The target was a tetratricopeptide repeat-containing protein from Bradyrhizobium yuanmingense.

Target sequence: MLSPRDPFNYNAMLGLALAYHNAGKHADAAEWADKAVRAFPPFFFVGLGQAILCYVGAGRMDDARRLMTECLRQAPQWSRSTAVPPPWVSSPQLGAELMEAFVKAGLPD

Starting minibinder sequence: SEELKADAARQTLDLMQESIIFIPGNLDLLRMARDFLKRVYAEIKDDYPEIKELARKVIKEVEELIKEQEAKEGQ

Structure prediction before any mutation:
């Protein structure tokens, strides 16, 4: 399924991670989040938030906090008061889950 | 399961749609994105026509970006 040289492999890995998360299979979701983070291209930070959600759902808070630190390094102005849900998030429930996970992982006010 | 695979494809397509707006002006990456999306499309079973339609939509969006970038780089 996945090509090891494809720079978009991280999207497929995050897709699986989110599907496992939605199914309540949090250990599997975190495993795929691990793979996605290792495959993440250096010119994108989009998708790190979804990995944070999967880590929080699995109780892997150290990993969630590490990714939040990286998100804030790339976007230092990002905060709860300035956060905007991604435009492709079609479910209000997913948007609320993401924000809750971000706050748990250390998103500042 | 087939439901899990279908949800994974939907999530992949949603994330990819967000990602392509951050690939300005790079034909090689846009073509790789198109090829990746076509592989995702090929894996979606006919039982999930809404997910197949989403894949076609995202592929079309990438193809439009490719055409725009080709025009900018001169013929």
């Amino acid at each position: 399924m996945l090509s090891p040289r494809d720079p978009f492999n991280y999207n497929a890995m995050l897709g699986l991670a989110l599907a496992y998360h939605n199914a309540g299979k949090h250990a599997d979701a975190a495993e795929w989040a691990d793979k996605a983070v290792r495959a993440f291209p250096p010119f994108f930070f989009v998708g790190l938030g979804q990995a944070i959600l999967c880590y929080v759902g699995a109780g892997r808070m150290d990993d969630a906090r590490r990714l939040m630190t990286e998100c804030l390094r790339q976007a230092p102005q990002w905060s709860r008061s300035t956060a905007v849900p991604p435009p492709w998030v079609s479910s209000p429930q997913l948007g609320a889950e993401l924000m809750e996970a971000f706050v748990k992982a250390g998103l500042p006010d | 399961s087939e439901e899990l695979k279908a949800d994974a494809a939907r999530q992949t397509l949603d994330l990819m749609q967000e990602s392509i707006i951050f690939i300005p002006g790079n034909l090689d990456l846009l073509r790789m994105a198109r090829d990746f999306l076509k592989r995702v499309y090929a894996e979606i079973k006919d039982d999930y026509p809404e997910i197949k339609e989403l894949a076609r939509k995202v592929i079309k969006e990438v193809e439009e970006l490719i055409k725009e970038q080709e025009a900018k780089e001169g013929q």

All structures and effects on binding described here were computed, not measured.

In the first round, the binder bearing Leu4Ile/Gln11Phe/Glu18Trp/Met32Arg was predicted to bind better than the starting design, and became the parent for further substitutions. In the binder's first helix, Phe11 kept the glutamine's contacts with target Gly15 and Leu18 and added Ala19 and Asn22, while Trp18 reached target Val46 as well as Trp88. Ile4 shifted toward target Ala23 and Lys25, and Arg32, in the second helix, lost target Phe8. The aromatic rings plausibly buried more nonpolar surface, although no substitution was tested alone.

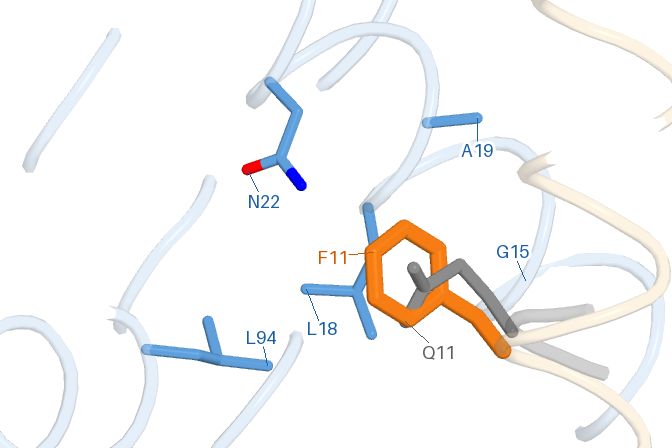
Gln11Phe beside target Gly15, Leu18, Ala19 and Asn22, with the old side chain gray, the new one orange and target residues blue. Here and below, any dashes link polar atoms that lie close in one sampled model; some don't hold up in repeat predictions, and the text doesn't count them.

Introducing Phe22Leu/Leu29Asn/Arg39Tyr weakened predicted binding greatly, and the variant could not be placed reliably on the target. In the parent, Phe22 lay against target Phe44 and Val46, Leu29 met target Pro7 and Phe43, and Arg39 formed a salt bridge with target Asp6. Reduced hydrophobic contact or the missing charge could have been responsible.

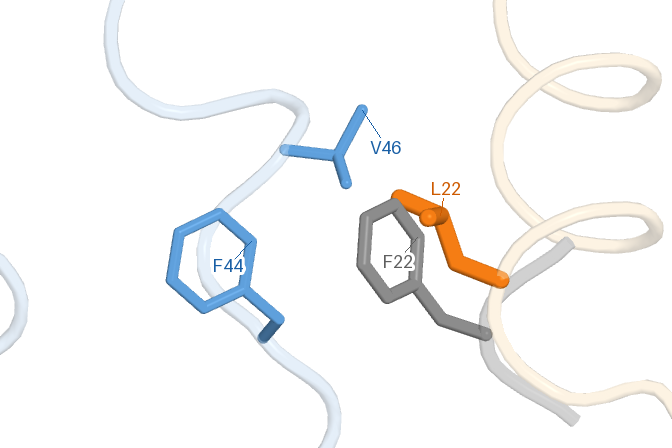
Phe22Leu, overlaid on the parent's pose, with target Phe44 and Val46.

Leu15Tyr/Met16Ser/Trp18Gly/Ile23Trp yielded a binder expected to grip far less firmly, with no dependable binding mode. The parent's Leu15 had contacted target Asn11, Leu14 and Gln50, while Met16 and the loop residue Ile23 both met target Phe8. Serine and glycine removed much nonpolar surface, and glycine may also have destabilized the helix.

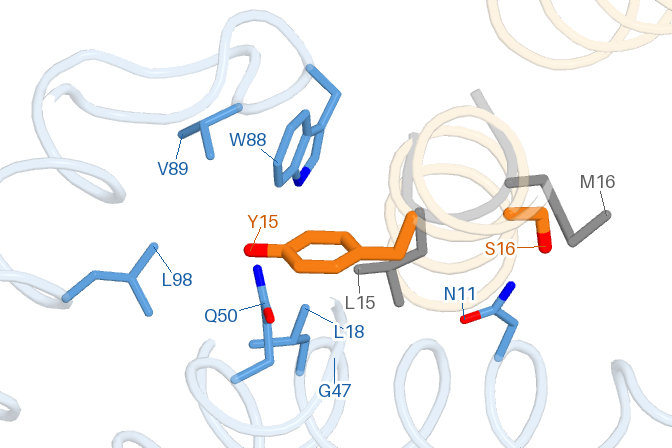
Leu15Tyr/Met16Ser, overlaid on the parent's pose, near target Asn11, Leu18, Gln50 and Trp88.

Relative to the parent, Ala8Ser/Asp14Asn/Met16Gln made a much poorer predicted binder whose position was uncertain. Polar groups replaced Ala8, which had faced target Leu16, and Met16, beside target Phe8, and burying them may have been costly. The parent's Asp14 had touched target Trp88 and hydrogen-bonded to Ser90.

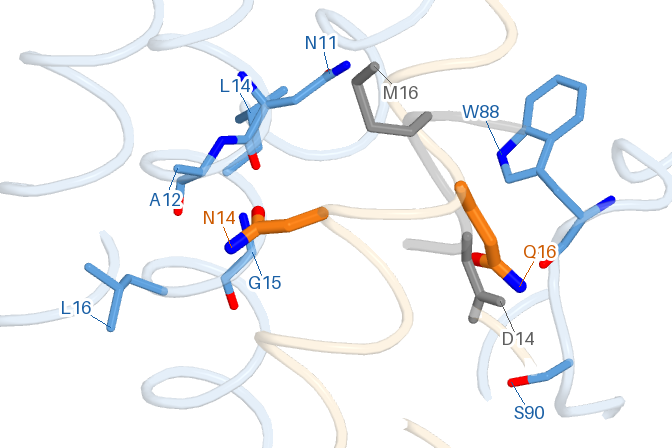
Asp14Asn/Met16Gln, overlaid on the parent's pose, near target Asn11, Ala12, Trp88 and Ser90.

Phe11Tyr/Ser19Trp/Phe22Asn shifted predicted binding unfavorably. Tyr11 kept the ring's contacts and added a hydrogen bond to target Asn22. Trp19 reached target Phe8, Tyr10 and Phe44 but gave up the serine's hydrogen bond to target Asn11. The binder's Asn22 made no lasting contact, so losing the phenylalanine against target Phe44 and Val46 may have outweighed the gains.

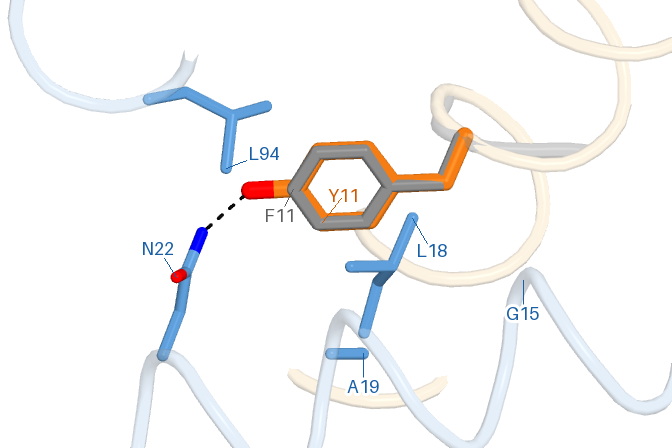
Phe11Tyr with target Gly15, Leu18, Ala19 and Asn22.

The Leu15Lys/Leu29Lys/Phe36Met mutant was expected to bind far less avidly than the parent, and its placement was unreliable. Both lysines put charge where leucines had met the target, which probably carried a desolvation cost. Met36 also removed a ring that had rested against target Asp6, Phe8 and Ala12.

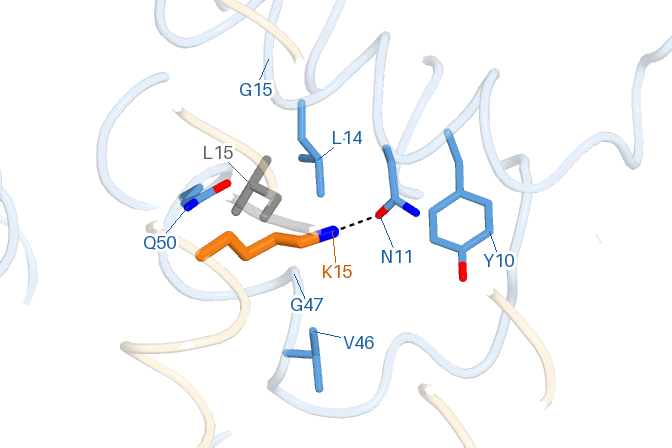
Leu15Lys near target Asn11, Leu14, Val46 and Gln50.

The binder bearing Ile4Phe/Ala8Tyr/Leu15Tyr/Trp18Tyr was predicted to stick far worse, and no trustworthy complex emerged. All four positions lay on the contacting face of the first helix. Tyrosine may have crowded target Leu16 where Ala8 had sat, or buried an unpaired hydroxyl at position 15.

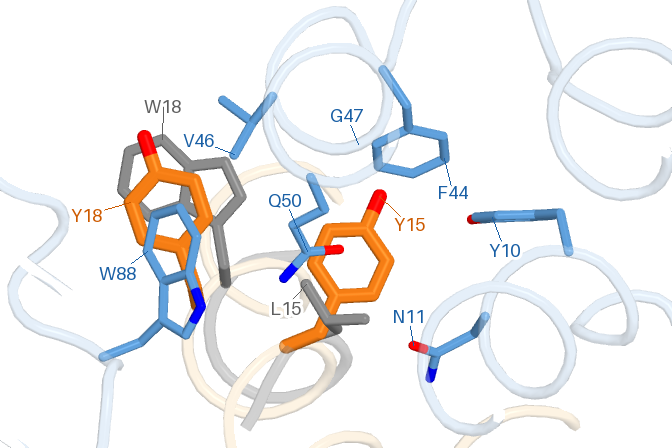
Leu15Tyr/Trp18Tyr near target Asn11, Val46, Gln50 and Trp88.

With Asp7Asn/Ala8Asn/Phe36Ala introduced, computed binding weakened sharply and the binder's orientation became uncertain. The parent's Asp7 had adjoined target Ala19. Likelier sources of the loss were the polar amide facing target Leu16 and the removal of the Phe36 ring from target Phe8.

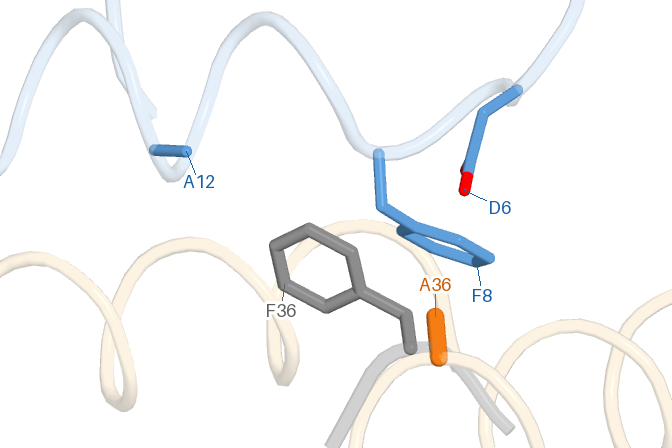
Phe36Ala, overlaid on the parent's pose, with target Asp6, Phe8 and Ala12.

Ala8Ile/Phe11Met/Leu29Ile gave a far looser predicted grip, without a credible docked arrangement. All three positions stayed hydrophobic, which suggested that shape mattered. A branched side chain may have fitted poorly against target Leu16 or Phe43, and methionine lacked the flat face that Phe11 had laid over target Gly15.

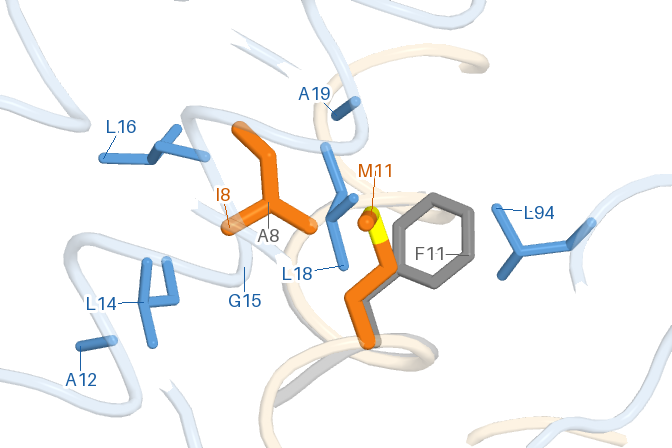
Phe11Met/Ala8Ile, overlaid on the parent's pose, near target Gly15, Leu16, Leu18 and Ala19.

Phe11Gln/Trp18Glu/Arg32Phe made the design a much poorer predicted binder. Restoring the original Gln11 gave up target Ala19 and Asn22, although the binder's Asp7 regained a hydrogen bond to the latter. Glu18 still met target Val46 and Trp88, and Phe32 still met Pro7. Less surface was probably buried, but the contacts did not explain so large a loss.

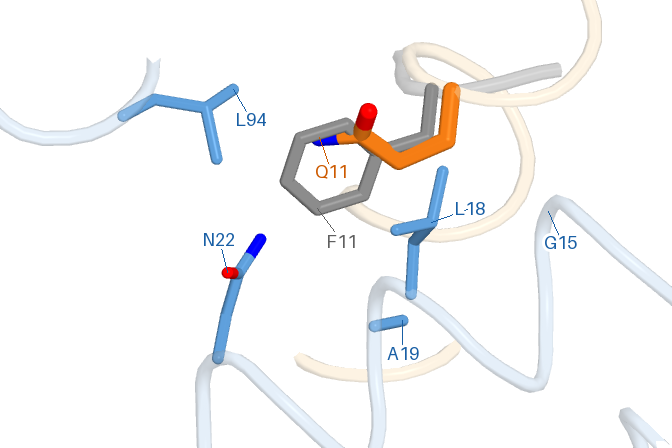
Phe11Gln with target Gly15, Leu18, Ala19 and Asn22.

Placed in the parent, Ala8Met/Phe22Trp/Leu29Phe moved predicted binding unfavorably. Met8 reached target Ala12 and Gly15 as well as Leu16. Trp22 traded target Phe44 for Phe45, Gln77 and Trp78, and Phe29 left target Pro7 and Phe43 for Phe8. The binder's Ile4, Thr12 and Met16 each lost a partner, suggesting that the extra bulk disturbed the fit.

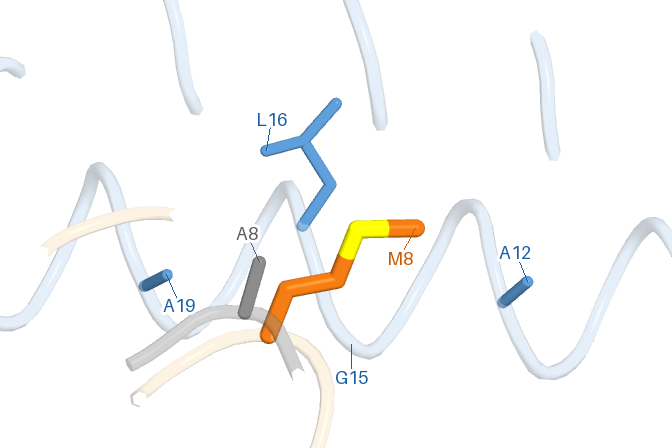
Ala8Met with target Ala12, Gly15, Leu16 and Ala19.

The Phe11Asn/Asp14Tyr/Trp18Glu mutant was expected to bind about as well as the parent, which was retained. The binder's Asn11 hydrogen-bonded to the backbone of target Gly15. Tyr14 lay against target Pro87 and Trp88, while Glu18 touched only Pro87. Rings at positions 11 and 18 were thus dispensable here, perhaps because the new bond and the tyrosine compensated.

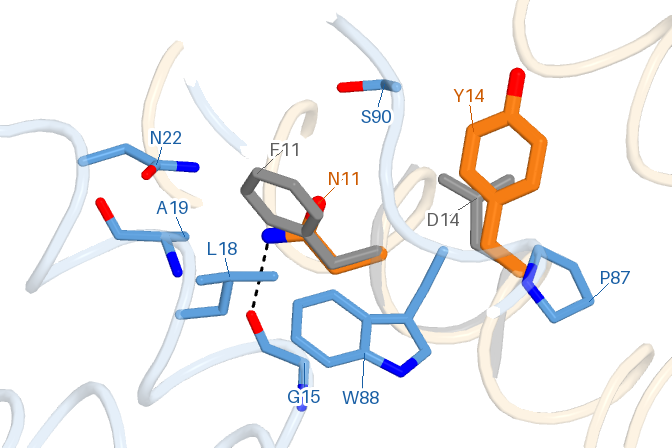
Phe11Asn/Asp14Tyr with target Gly15, Leu18, Pro87 and Trp88.

The binder bearing Thr12Ile/Met16Ile/Phe22Val/Arg32Tyr was predicted to adhere far worse and could not be positioned with confidence. The parent's Thr12 had adjoined target Ala12, and Arg32 target Pro7. Isoleucine and valine may have lacked the reach of Met16 and Phe22 toward target Phe8 and Phe44, respectively.

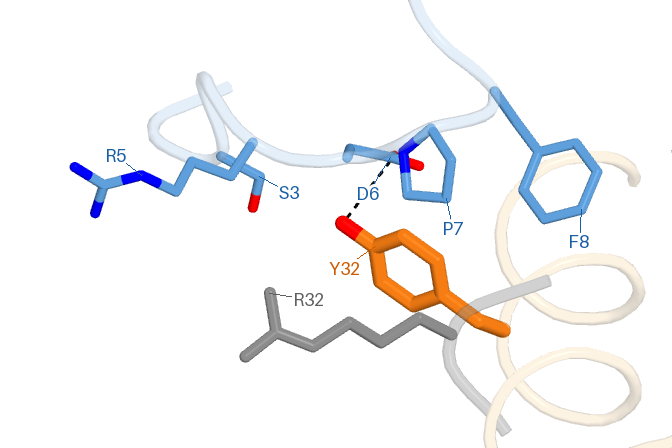
Arg32Tyr near target Arg5, Asp6, Pro7 and Phe8.

Introducing Ala8Phe/Trp18Leu/Phe22Val weakened predicted binding severely, leaving the binding mode unresolved. It added bulk opposite target Leu16 and removed both rings flanking target Val46, either of which could have spoiled the fit.

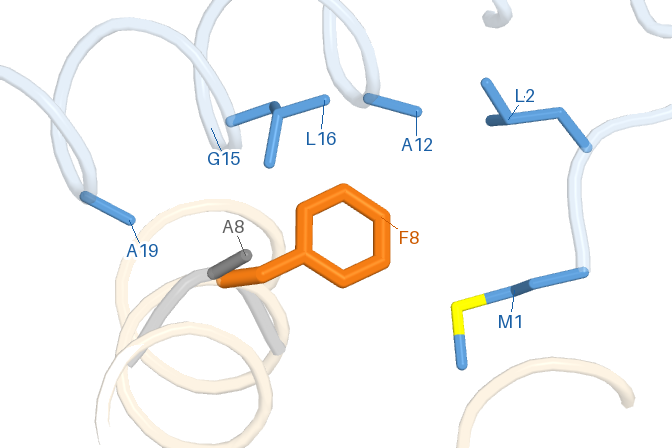
Ala8Phe near target Ala12, Gly15, Leu16 and Ala19.

Asp7Glu/Leu15Phe/Glu43Asp yielded a binder expected to grip more firmly, and it became the parent. The longer Glu7 hydrogen-bonded to target Asn22. Phe15 kept target Asn11 and exchanged Leu14 and Gln50 for Val46, Gly47 and Trp88, while Asp43 only grazed target Met1. A ring without tyrosine's hydroxyl may have suited this largely nonpolar site, although the tyrosine variants had carried other changes.

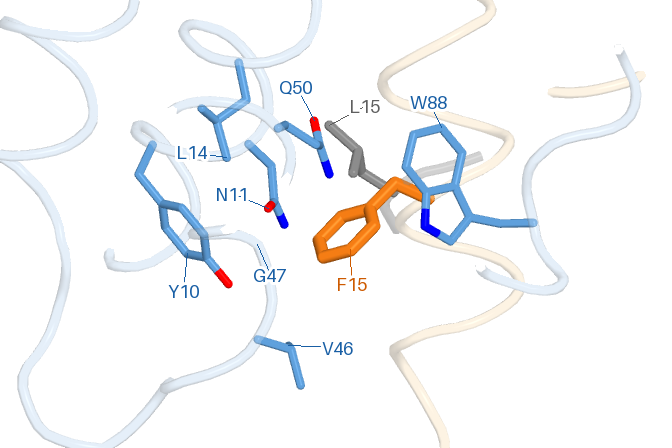
Leu15Phe with target Asn11, Leu14, Val46, Gly47, Gln50 and Trp88.

Relative to this parent, Glu7Asp/Arg10His/Leu29Asn made a poorer predicted binder. Asp7 lost the hydrogen bond to target Asn22, and His10 lost a marginal contact with target Ser90. Asn29 left target Phe43 and merely brushed Phe8, consistent with a need for a nonpolar side chain there.

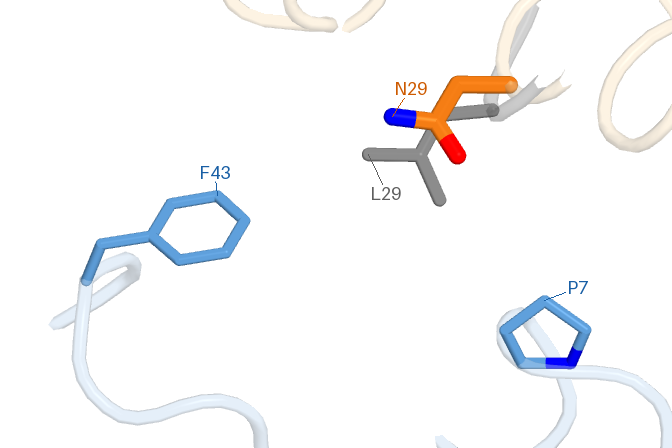
Leu29Asn with target Pro7 and Phe43.

Lys5Glu/Asp14Leu/Val62Ala shifted predicted binding favorably and was kept. Leu14 settled against target Trp88, which the aspartate had only skimmed, and the binder's Phe15 gained target Leu14. Positions 5 and 62 made no persistent target contact before or after. Nonpolar packing on the indole was therefore the simplest explanation, although indirect effects remained possible.

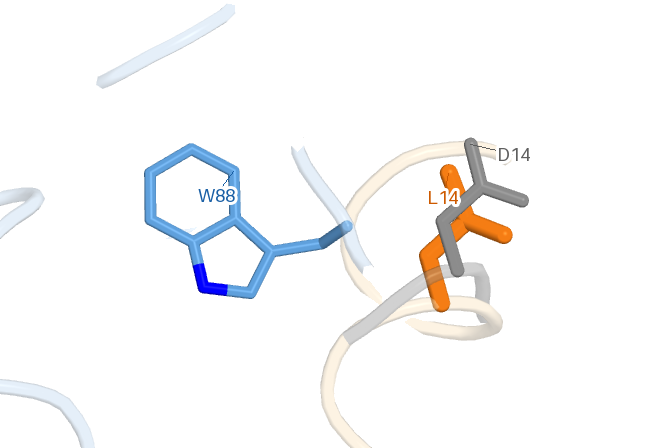
Asp14Leu with target Trp88.

This variant was the best overall, with a confidently modelled interface and far better predicted binding than the starting design. It carried Leu4Ile/Lys5Glu/Asp7Glu/Gln11Phe/Asp14Leu/Leu15Phe/Glu18Trp/Met32Arg/Glu43Asp/Val62Ala.

Final sequence: SEEIEAEAARFTLLFMQWSIIFIPGNLDLLRRARDFLKRVYADIKDDYPEIKELARKVIKEAEELIKEQEAKEGQ

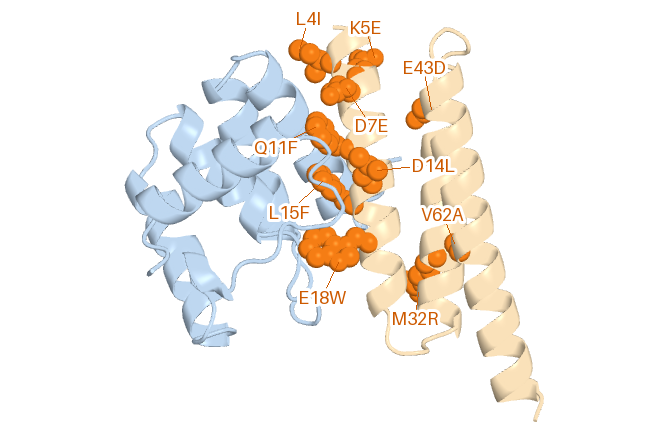
The final complex, with the target pale blue, the binder pale orange and side chains that differ from the start as orange spheres.

Taken together, the predictions favored a largely hydrophobic face on the binder's first helix. Leu14, Phe15 and Trp18 gathered around target Trp88, Phe11 covered target Gly15, Leu18 and Ala19, and Ile4 met target Tyr20, Ala23 and Lys25. Alternatives at positions 11, 14 and 18 were tolerated in one combination. Target Phe8 anchored a second nonpolar cluster, formed by the binder's Met16, Ile23, Leu29, Ala33 and Phe36. Polar support came from binder Ser19 with target Asn11 and binder Arg39 with target Asp6, whereas the Glu7 hydrogen bond did not persist in the final model.

The predictions disfavored anything larger or more polar than alanine at binder position 8, lysine or tyrosine at 15, and replacement of Met16, Leu29 or Phe36. Every variant lacking Phe22 also fared worse, although that residue had no steady contact in the final complex. Because substitutions were always made in groups, these preferences remained inferences about individual positions.